The site on this bacterial YlbF family regulator poses a mixed chemical problem. Its helices present tyrosines, leucines and an isoleucine among glutamates and lysines, so a nanobody must cover nonpolar surface while accommodating hydroxyls and charges. All structures and outcomes here come from computational prediction, and none is measured.

The target sequence is MSIREKKEELLNAIKVSKEYMAFEDAKRDLSSYPDQGSFLDEYKQLLLESQLEQLLGGGSNSNLQEKMEVMYEELSKHEVINRYLIAEYQLKNVLTNIYKDLNHIVEYSESDNRFFFS

The starting nanobody is EVQLLESGGGLVQPGGSLRLSCAASGRTDNVLAMGWFRQAPGKGREFVATIDLPLGMTYYGDSVKGRFTISRDNSKNTAYLQMNSLRAEDTAVYYCAASPNPFRLRRGETGYAYWGQGTQVTVSS

Folding the sequences together gives this model.
Amino acid sequence: MSIREKKEELLNAIKVSKEYMAFEDAKRDLSSYPDQGSFLDEYKQLLLESQLEQLLGGGSNSNLQEKMEVMYEELSKHEVINRYLIAEYQLKNVLTNIYKDLNHIVEYSESDNRFFFS
Amino acid sequence: EVQLLESGGGLVQPGGSLRLSCAASGRTDNVLAMGWFRQAPGKGREFVATIDLPLGMTYYGDSVKGRFTISRDNSKNTAYLQMNSLRAEDTAVYYCAASPNPFRLRRGETGYAYWGQGTQVTVSS
Repeated sequence: MSIREKKEELLNAIKVSKEYMAFEDAKRDLSSYPDQGSFLDEYKQLLLESQLEQLLGGGSNSNLQEKMEVMYEELSKHEVINRYLIAEYQLKNVLTNIYKDLNHIVEYSESDNRFFFS
Repeated sequence: EVQLLESGGGLVQPGGSLRLSCAASGRTDNVLAMGWFRQAPGKGREFVATIDLPLGMTYYGDSVKGRFTISRDNSKNTAYLQMNSLRAEDTAVYYCAASPNPFRLRRGETGYAYWGQGTQVTVSS
């Protein structure tokens, strides 16, 4: 059976998985609450900014950390956000495991510290 | 259904470091937050640290903030507690805990459904 046929079988299996269906349902439900969706987007943007500041050698911003903790507690009050985050995380784990296995098909020396799919 | 196995405890001098590990097995899809608690002799169980797995948010007890770091390796279903600048008062049995709900930044043990057996950490000169 060809790579094309096995790829199509894998894609179809993903599309009927509980993880995919839960994420599609959660995504649809979140789209019905645009204020909650925007709030989550704002939080994710701040999280990215915080991670970037740490990567660039900037010191920890204690005001940003406090703001993010308050926003995180507020996020937890919204069932639609909770279901979205859980479903997103679980689908990402499925996809990440597949990407990891694909990456390992291409052998690199352990000392090379390189990725084929980066 | 979820089994938690702690490791990495031991005897260390004040000012030293240890790294604890907690490996989750079984129904690991039910693990969406992981945390560490500790119990010193004759005392109640004290919150140490937690990590929410979907977003990676961390939270620390006041007595360990700045000295301890919680982290995770999702590919191994394992959480770690890096303990630096250890003090005699850090001596305790350290317990790993896990929750099927991701927003477990609360400091109370009632938010965690699964518990490990504990690992002893002793800080002594």

Numbering is sequential along each chain and follows no antibody scheme. Substitutions are always in the nanobody, and each round is compared with the template, the best design so far.

## Round 1: position 52

D52F replaces a CDR2 aspartate that lies against target Y72 and hydrogen-bonds to it. The change is predicted to be tolerated, and the template stays. Phenylalanine keeps the contact without the bond, while CDR3 gains a backbone hydrogen bond from P102 to target Y72 and a contact from F103 to target I86, which may compensate.

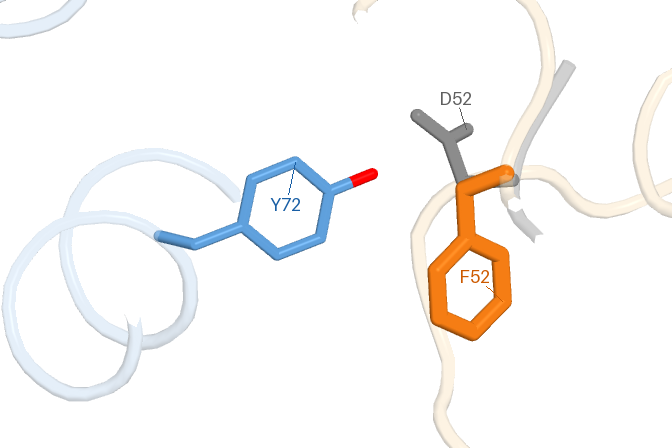
D52F beside target Y72, with the old side chain gray, the new one orange and the target's residues blue. In every panel, a dashed line is a polar contact in that particular model; the description keeps to bonds found in a majority of the models.

## Round 2: position 29

D29Q alters a CDR1 residue that makes a backbone hydrogen bond to target Q90. The modelled interaction is about as strong as before, so the aspartate remains. Glutamine only grazes target Q90, which suggests the bond contributes little.

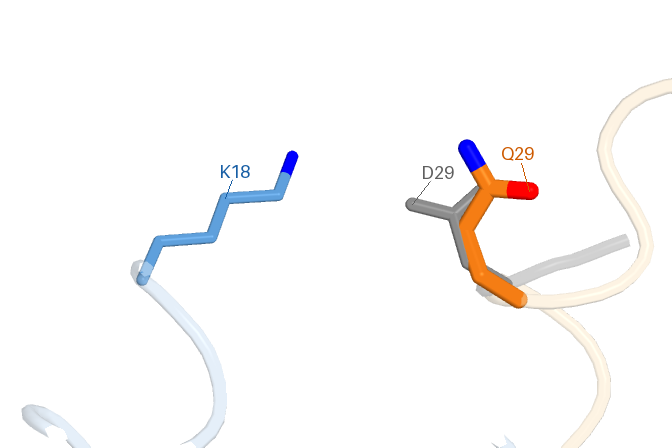
D29Q, shown with target K18.

## Round 3: positions 54, 55 and 103

P54Y, L55Y and F103S come together. In CDR2, P54 touches target L85 and Y89, and L55 touches target Y43, Y72 and L85. In CDR3, F103 spans target Y72, L75, S76, N82 and L85. The result is a large predicted loss, and the set is discarded. The nanobody has no reliable placement, so there are no contacts to interpret. The tyrosines may crowd the helices, but no single substitution can be blamed.

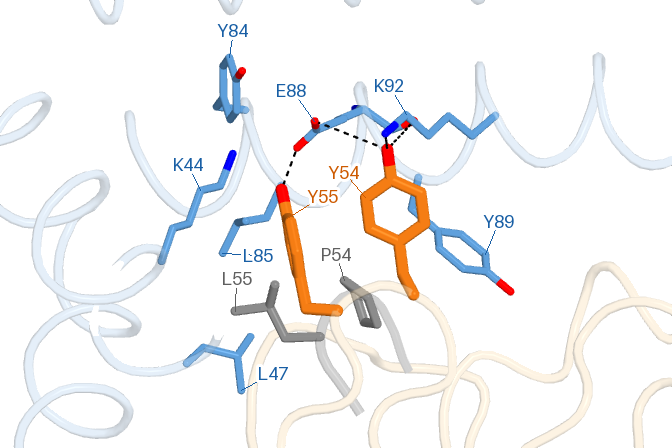
P54Y and L55Y among target residues including K44, L47, L85 and Y89.

## Round 4: position 104

R104V replaces a CDR3 arginine that has no consistent contact with the target. It is predicted to improve binding and enters the template. Valine merely brushes target Y72, while the nanobody's L55 gains a contact with target K44. These small changes hardly explain the result, though a shorter, uncharged side chain might help the loop settle.

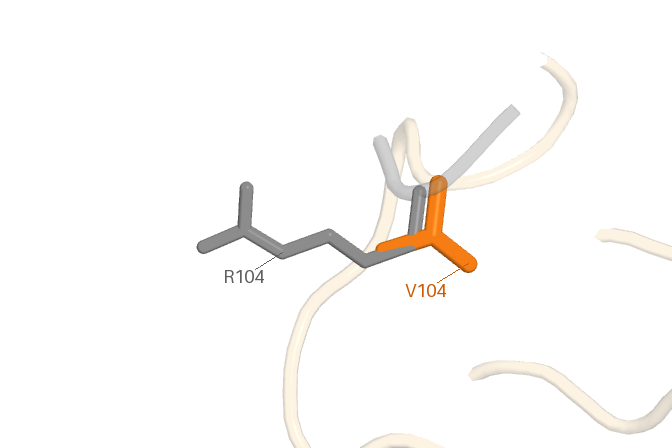
R104V, with no target residue close enough to be drawn.

## Round 5: positions 57, 103 and 109

This round combines M57V, F103L and E109P. M57 in CDR2 now lies against target M68, E69 and Y72. F103 retains its earlier contacts, plus a backbone hydrogen bond to target Y72, while E109 in CDR3 has no steady partner. The combination is computed to be favorable, and all three carry forward.

V57 meets target Y43, L47 and Y72, a more hydrophobic setting that plausibly suits a compact branched side chain. L103 holds target Y72, L75, S76 and L85, giving up N82 and the hydrogen bond. P109 stays out of the interface. The credit belongs to the set as a whole.

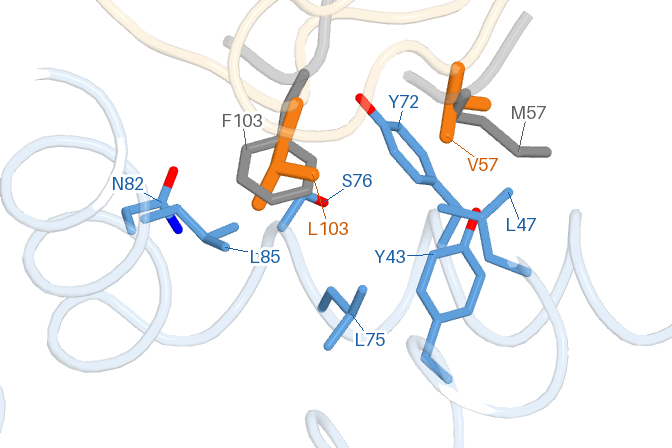
M57V and F103L with target Y43, L47, Y72, L75 and L85.

## Round 6: positions 29, 103 and 105

D29E, L103S and L105P alter the residue bonded to target Q90, the leucine just introduced, and a CDR3 leucine resting on target Y72. Predicted binding is essentially unchanged, as is the template. E29 preserves the backbone bond, S103 touches only target Y72, and P105 loses steady contact. New contacts from L55 to target L47 and from R106 to target Y72 may offset the losses.

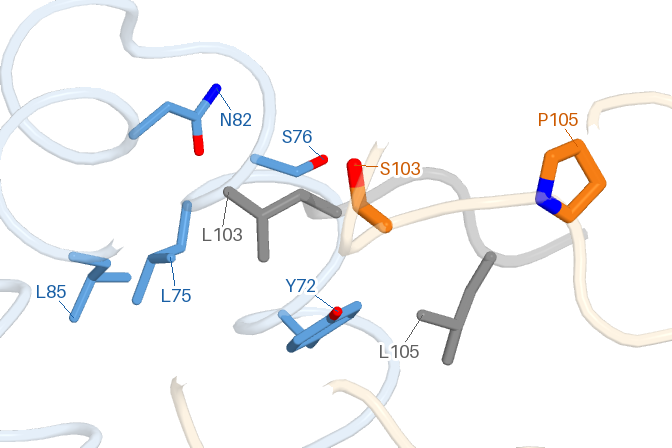
L103S and L105P near target Y72, L75, S76 and L85.

## Round 7: positions 55, 59 and 100

The substitutions are L55S, Y59K and P100N. L55 sits against target Y43, K44 and L85, Y59 in CDR2 against target E69 and Y72, and P100 in CDR3 just reaches target I86. Together they are predicted to impair binding severely, and are dropped.

S55 touches only target Y72, and N100 has no steady partner. K59 forms a salt bridge with target E73, and T58 a backbone hydrogen bond with target Q65. Meanwhile V57 loses target L47, and L103 loses target L75 and L85. The polar gains apparently cannot repay the lost hydrophobic contact.

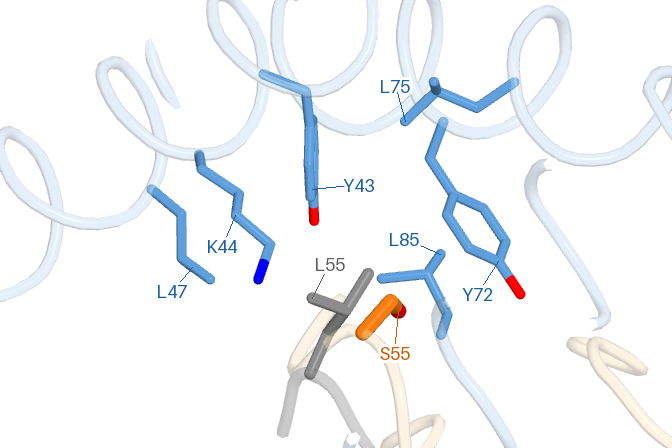
L55S with target Y43, K44, L47, Y72 and L85.

## Round 8: position 59

Y59S removes the ring that lies against target E69 and Y72. The predicted effect is neutral, and the template is retained. Serine makes no lasting contact, so the ring appears dispensable.

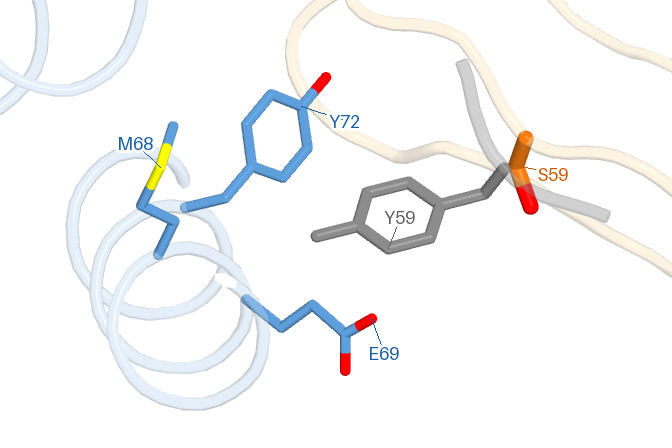
Y59S near target M68, E69 and Y72.

## Round 9: position 55

L55S now comes alone, replacing the leucine that touches target Y43, K44 and L85. The modelled interaction gets much weaker, so leucine stays. The nanobody shifts, with S55 touching target Y72 and making a backbone hydrogen bond to target Y43. V57 and T58 also gain backbone bonds, but D52 loses its hold on target Y72. Leucine probably anchors the loop by filling nonpolar space that serine cannot, and its removal could by itself account for round 7.

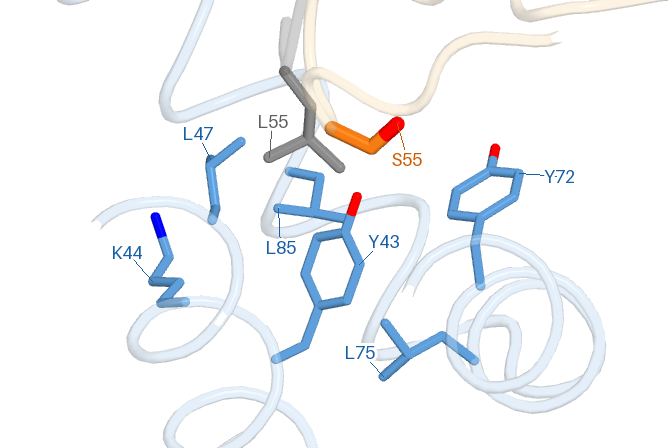
L55S on its own, with target Y43, K44, Y72 and L85.

## Round 10: position 32

L32F enlarges a CDR1 residue that rests on target I86 and Y89. It is predicted to be tolerated without a gain, and is not adopted here. The ring keeps both contacts and reaches target Q90, so there seems to be room for an aromatic.

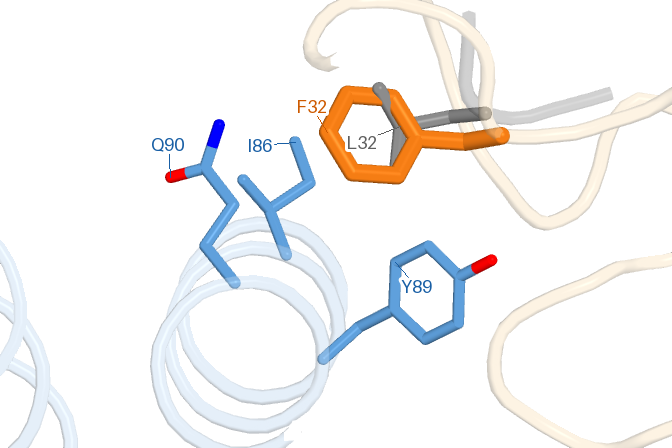
L32F against target I86, Y89 and Q90.

## Round 11: position 103

L103K puts a charge where leucine touches target Y72, L75, S76 and L85. Computed binding stays about level, and the template stands. Lysine lies along target S76 and N82 and hydrogen-bonds to the S76 backbone. This position apparently can trade nonpolar contact for a polar interaction.

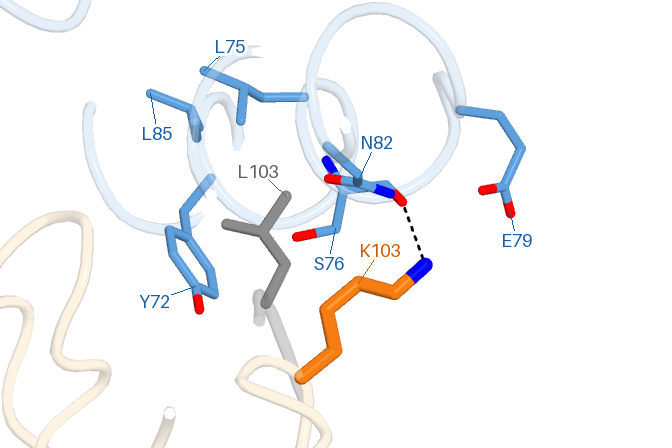
L103K among target residues including L75, S76, E79 and N82.

## Round 12: positions 32, 34 and 59

L32F is joined by M34Y and Y59K. L32 touches target I86 and Y89, M34 in CDR1 has no steady contact, and Y59 touches target E69 and Y72. The set is predicted to be advantageous and becomes the template.

F32 again reaches target Q90, Y34 stays out of the interface, and K59 forms a salt bridge with target E69. Since L32F alone is neutral, the gain probably needs at least one of the others. The charge pair is an attractive explanation, but an indirect effect of Y34 is also possible.

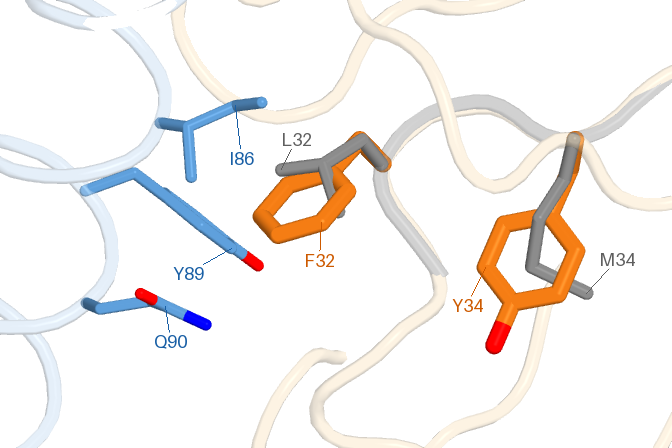
L32F and M34Y, shown with target I86, Y89 and Q90.

## Round 13: positions 57, 59 and 103

V57M, K59Y and L103F restore three starting residues. They replace the valine on target Y43, L47 and Y72, the lysine paired with target E69, and the leucine on target Y72, L75, S76 and L85. The reversion is predicted to be very damaging and is rejected.

M57 returns to target M68, E69 and Y72, the salt bridge disappears, and F103 regains target N82 and its backbone bond but misses target L75. Farther away, D29 and F32 lose target Q90, and framework N74 loses its hydrogen bond to target Y89. The combination seems to unsettle the wider interface.

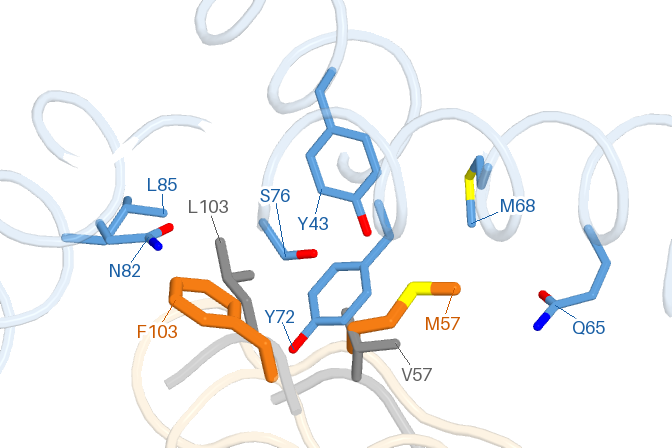
V57M and L103F with target Y43, M68, Y72, S76, N82 and L85.

## Round 14: positions 34, 57 and 102

Y34M, V57N and P102F change the noncontacting tyrosine, the valine on target Y43, L47 and Y72, and a CDR3 proline touching target I86. They are computed to be strongly unfavorable, leaving the template in place.

M34 has no steady partner. N57 hydrogen-bonds to target Y43, and F102 spreads over target N82, L85 and I86, with a backbone bond to Y72. However, P54 loses target L85, L103 loses target L75, and N74 loses its bond. The large ring may displace its neighbors, or the amide may be costly to bury, and this round cannot separate the two.

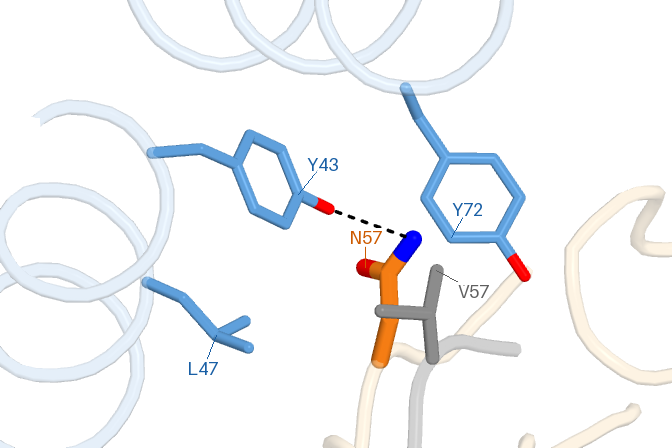
V57N with target Y43, L47 and Y72.

## Round 15: positions 29, 59 and 103

D29P, K59R and L103Y alter the residues that bond to target Q90, pair with target E69, and cover target Y72, L75, S76 and L85. There is a clear predicted loss, and none is kept.

P29 preserves the backbone bond, R59 pairs with target E73 instead, and Y103 moves to target S76 and N82, hydrogen-bonding to the latter. Lysine makes a similar move harmlessly in round 11, so the cost may lie elsewhere, as L55 loses target Y43 and V57 loses target L47.

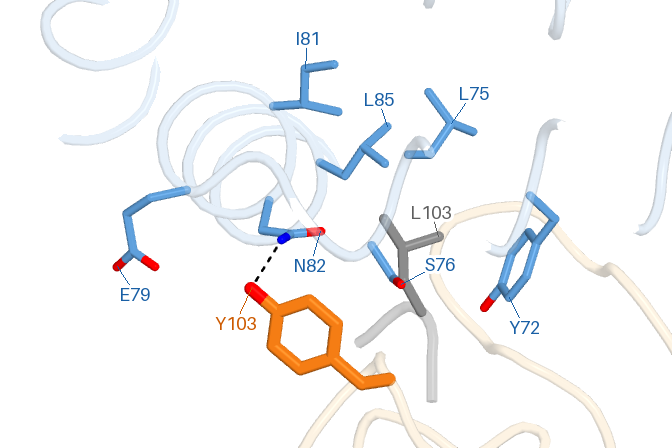
L103Y among target residues including L75, S76, N82 and L85.

## What this target wants

The best design is the round 12 template, carrying L32F, M34Y, M57V, Y59K, F103L, R104V and E109P. Its interface is confidently modelled, and it is predicted to bind far better than the starting nanobody.

Its sequence is EVQLLESGGGLVQPGGSLRLSCAASGRTDNVFAYGWFRQAPGKGREFVATIDLPLGVTKYGDSVKGRFTISRDNSKNTAYLQMNSLRAEDTAVYYCAASPNPLVLRRGPTGYAYWGQGTQVTVSS

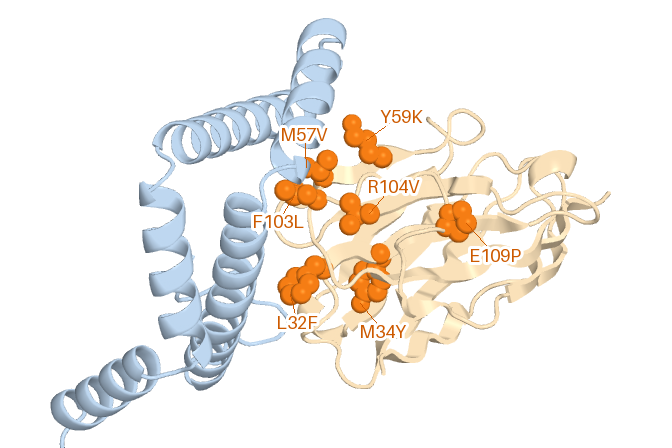
The final complex, with the target pale blue, the nanobody pale orange and side chains that differ from the start as orange spheres.

The predictions favor a hydrophobic CDR2, above all leucine at 55 against target Y43, K44 and L85. Beside it, the best design places a compact valine at 57 on target Y43, L47 and Y72, and a lysine at 59 paired with target E69, although both gains arrive with other substitutions. L53, P54 and P102, with leucine or phenylalanine at 32, cover the target's L85, I86 and Y89 patch, while D52 and N74 hydrogen-bond to target Y72 and Y89. Valine is preferred to arginine at 104, and leucine suits 103, though that position is permissive, as is 29.

The predictions argue most directly against serine at 55. Tyrosines at 54 and 55, asparagine at 57 and phenylalanine at 102 are suspect, but appear only in combinations. More broadly, they disfavor adding polar bonds at the expense of CDR2's fit against the target's nonpolar surface.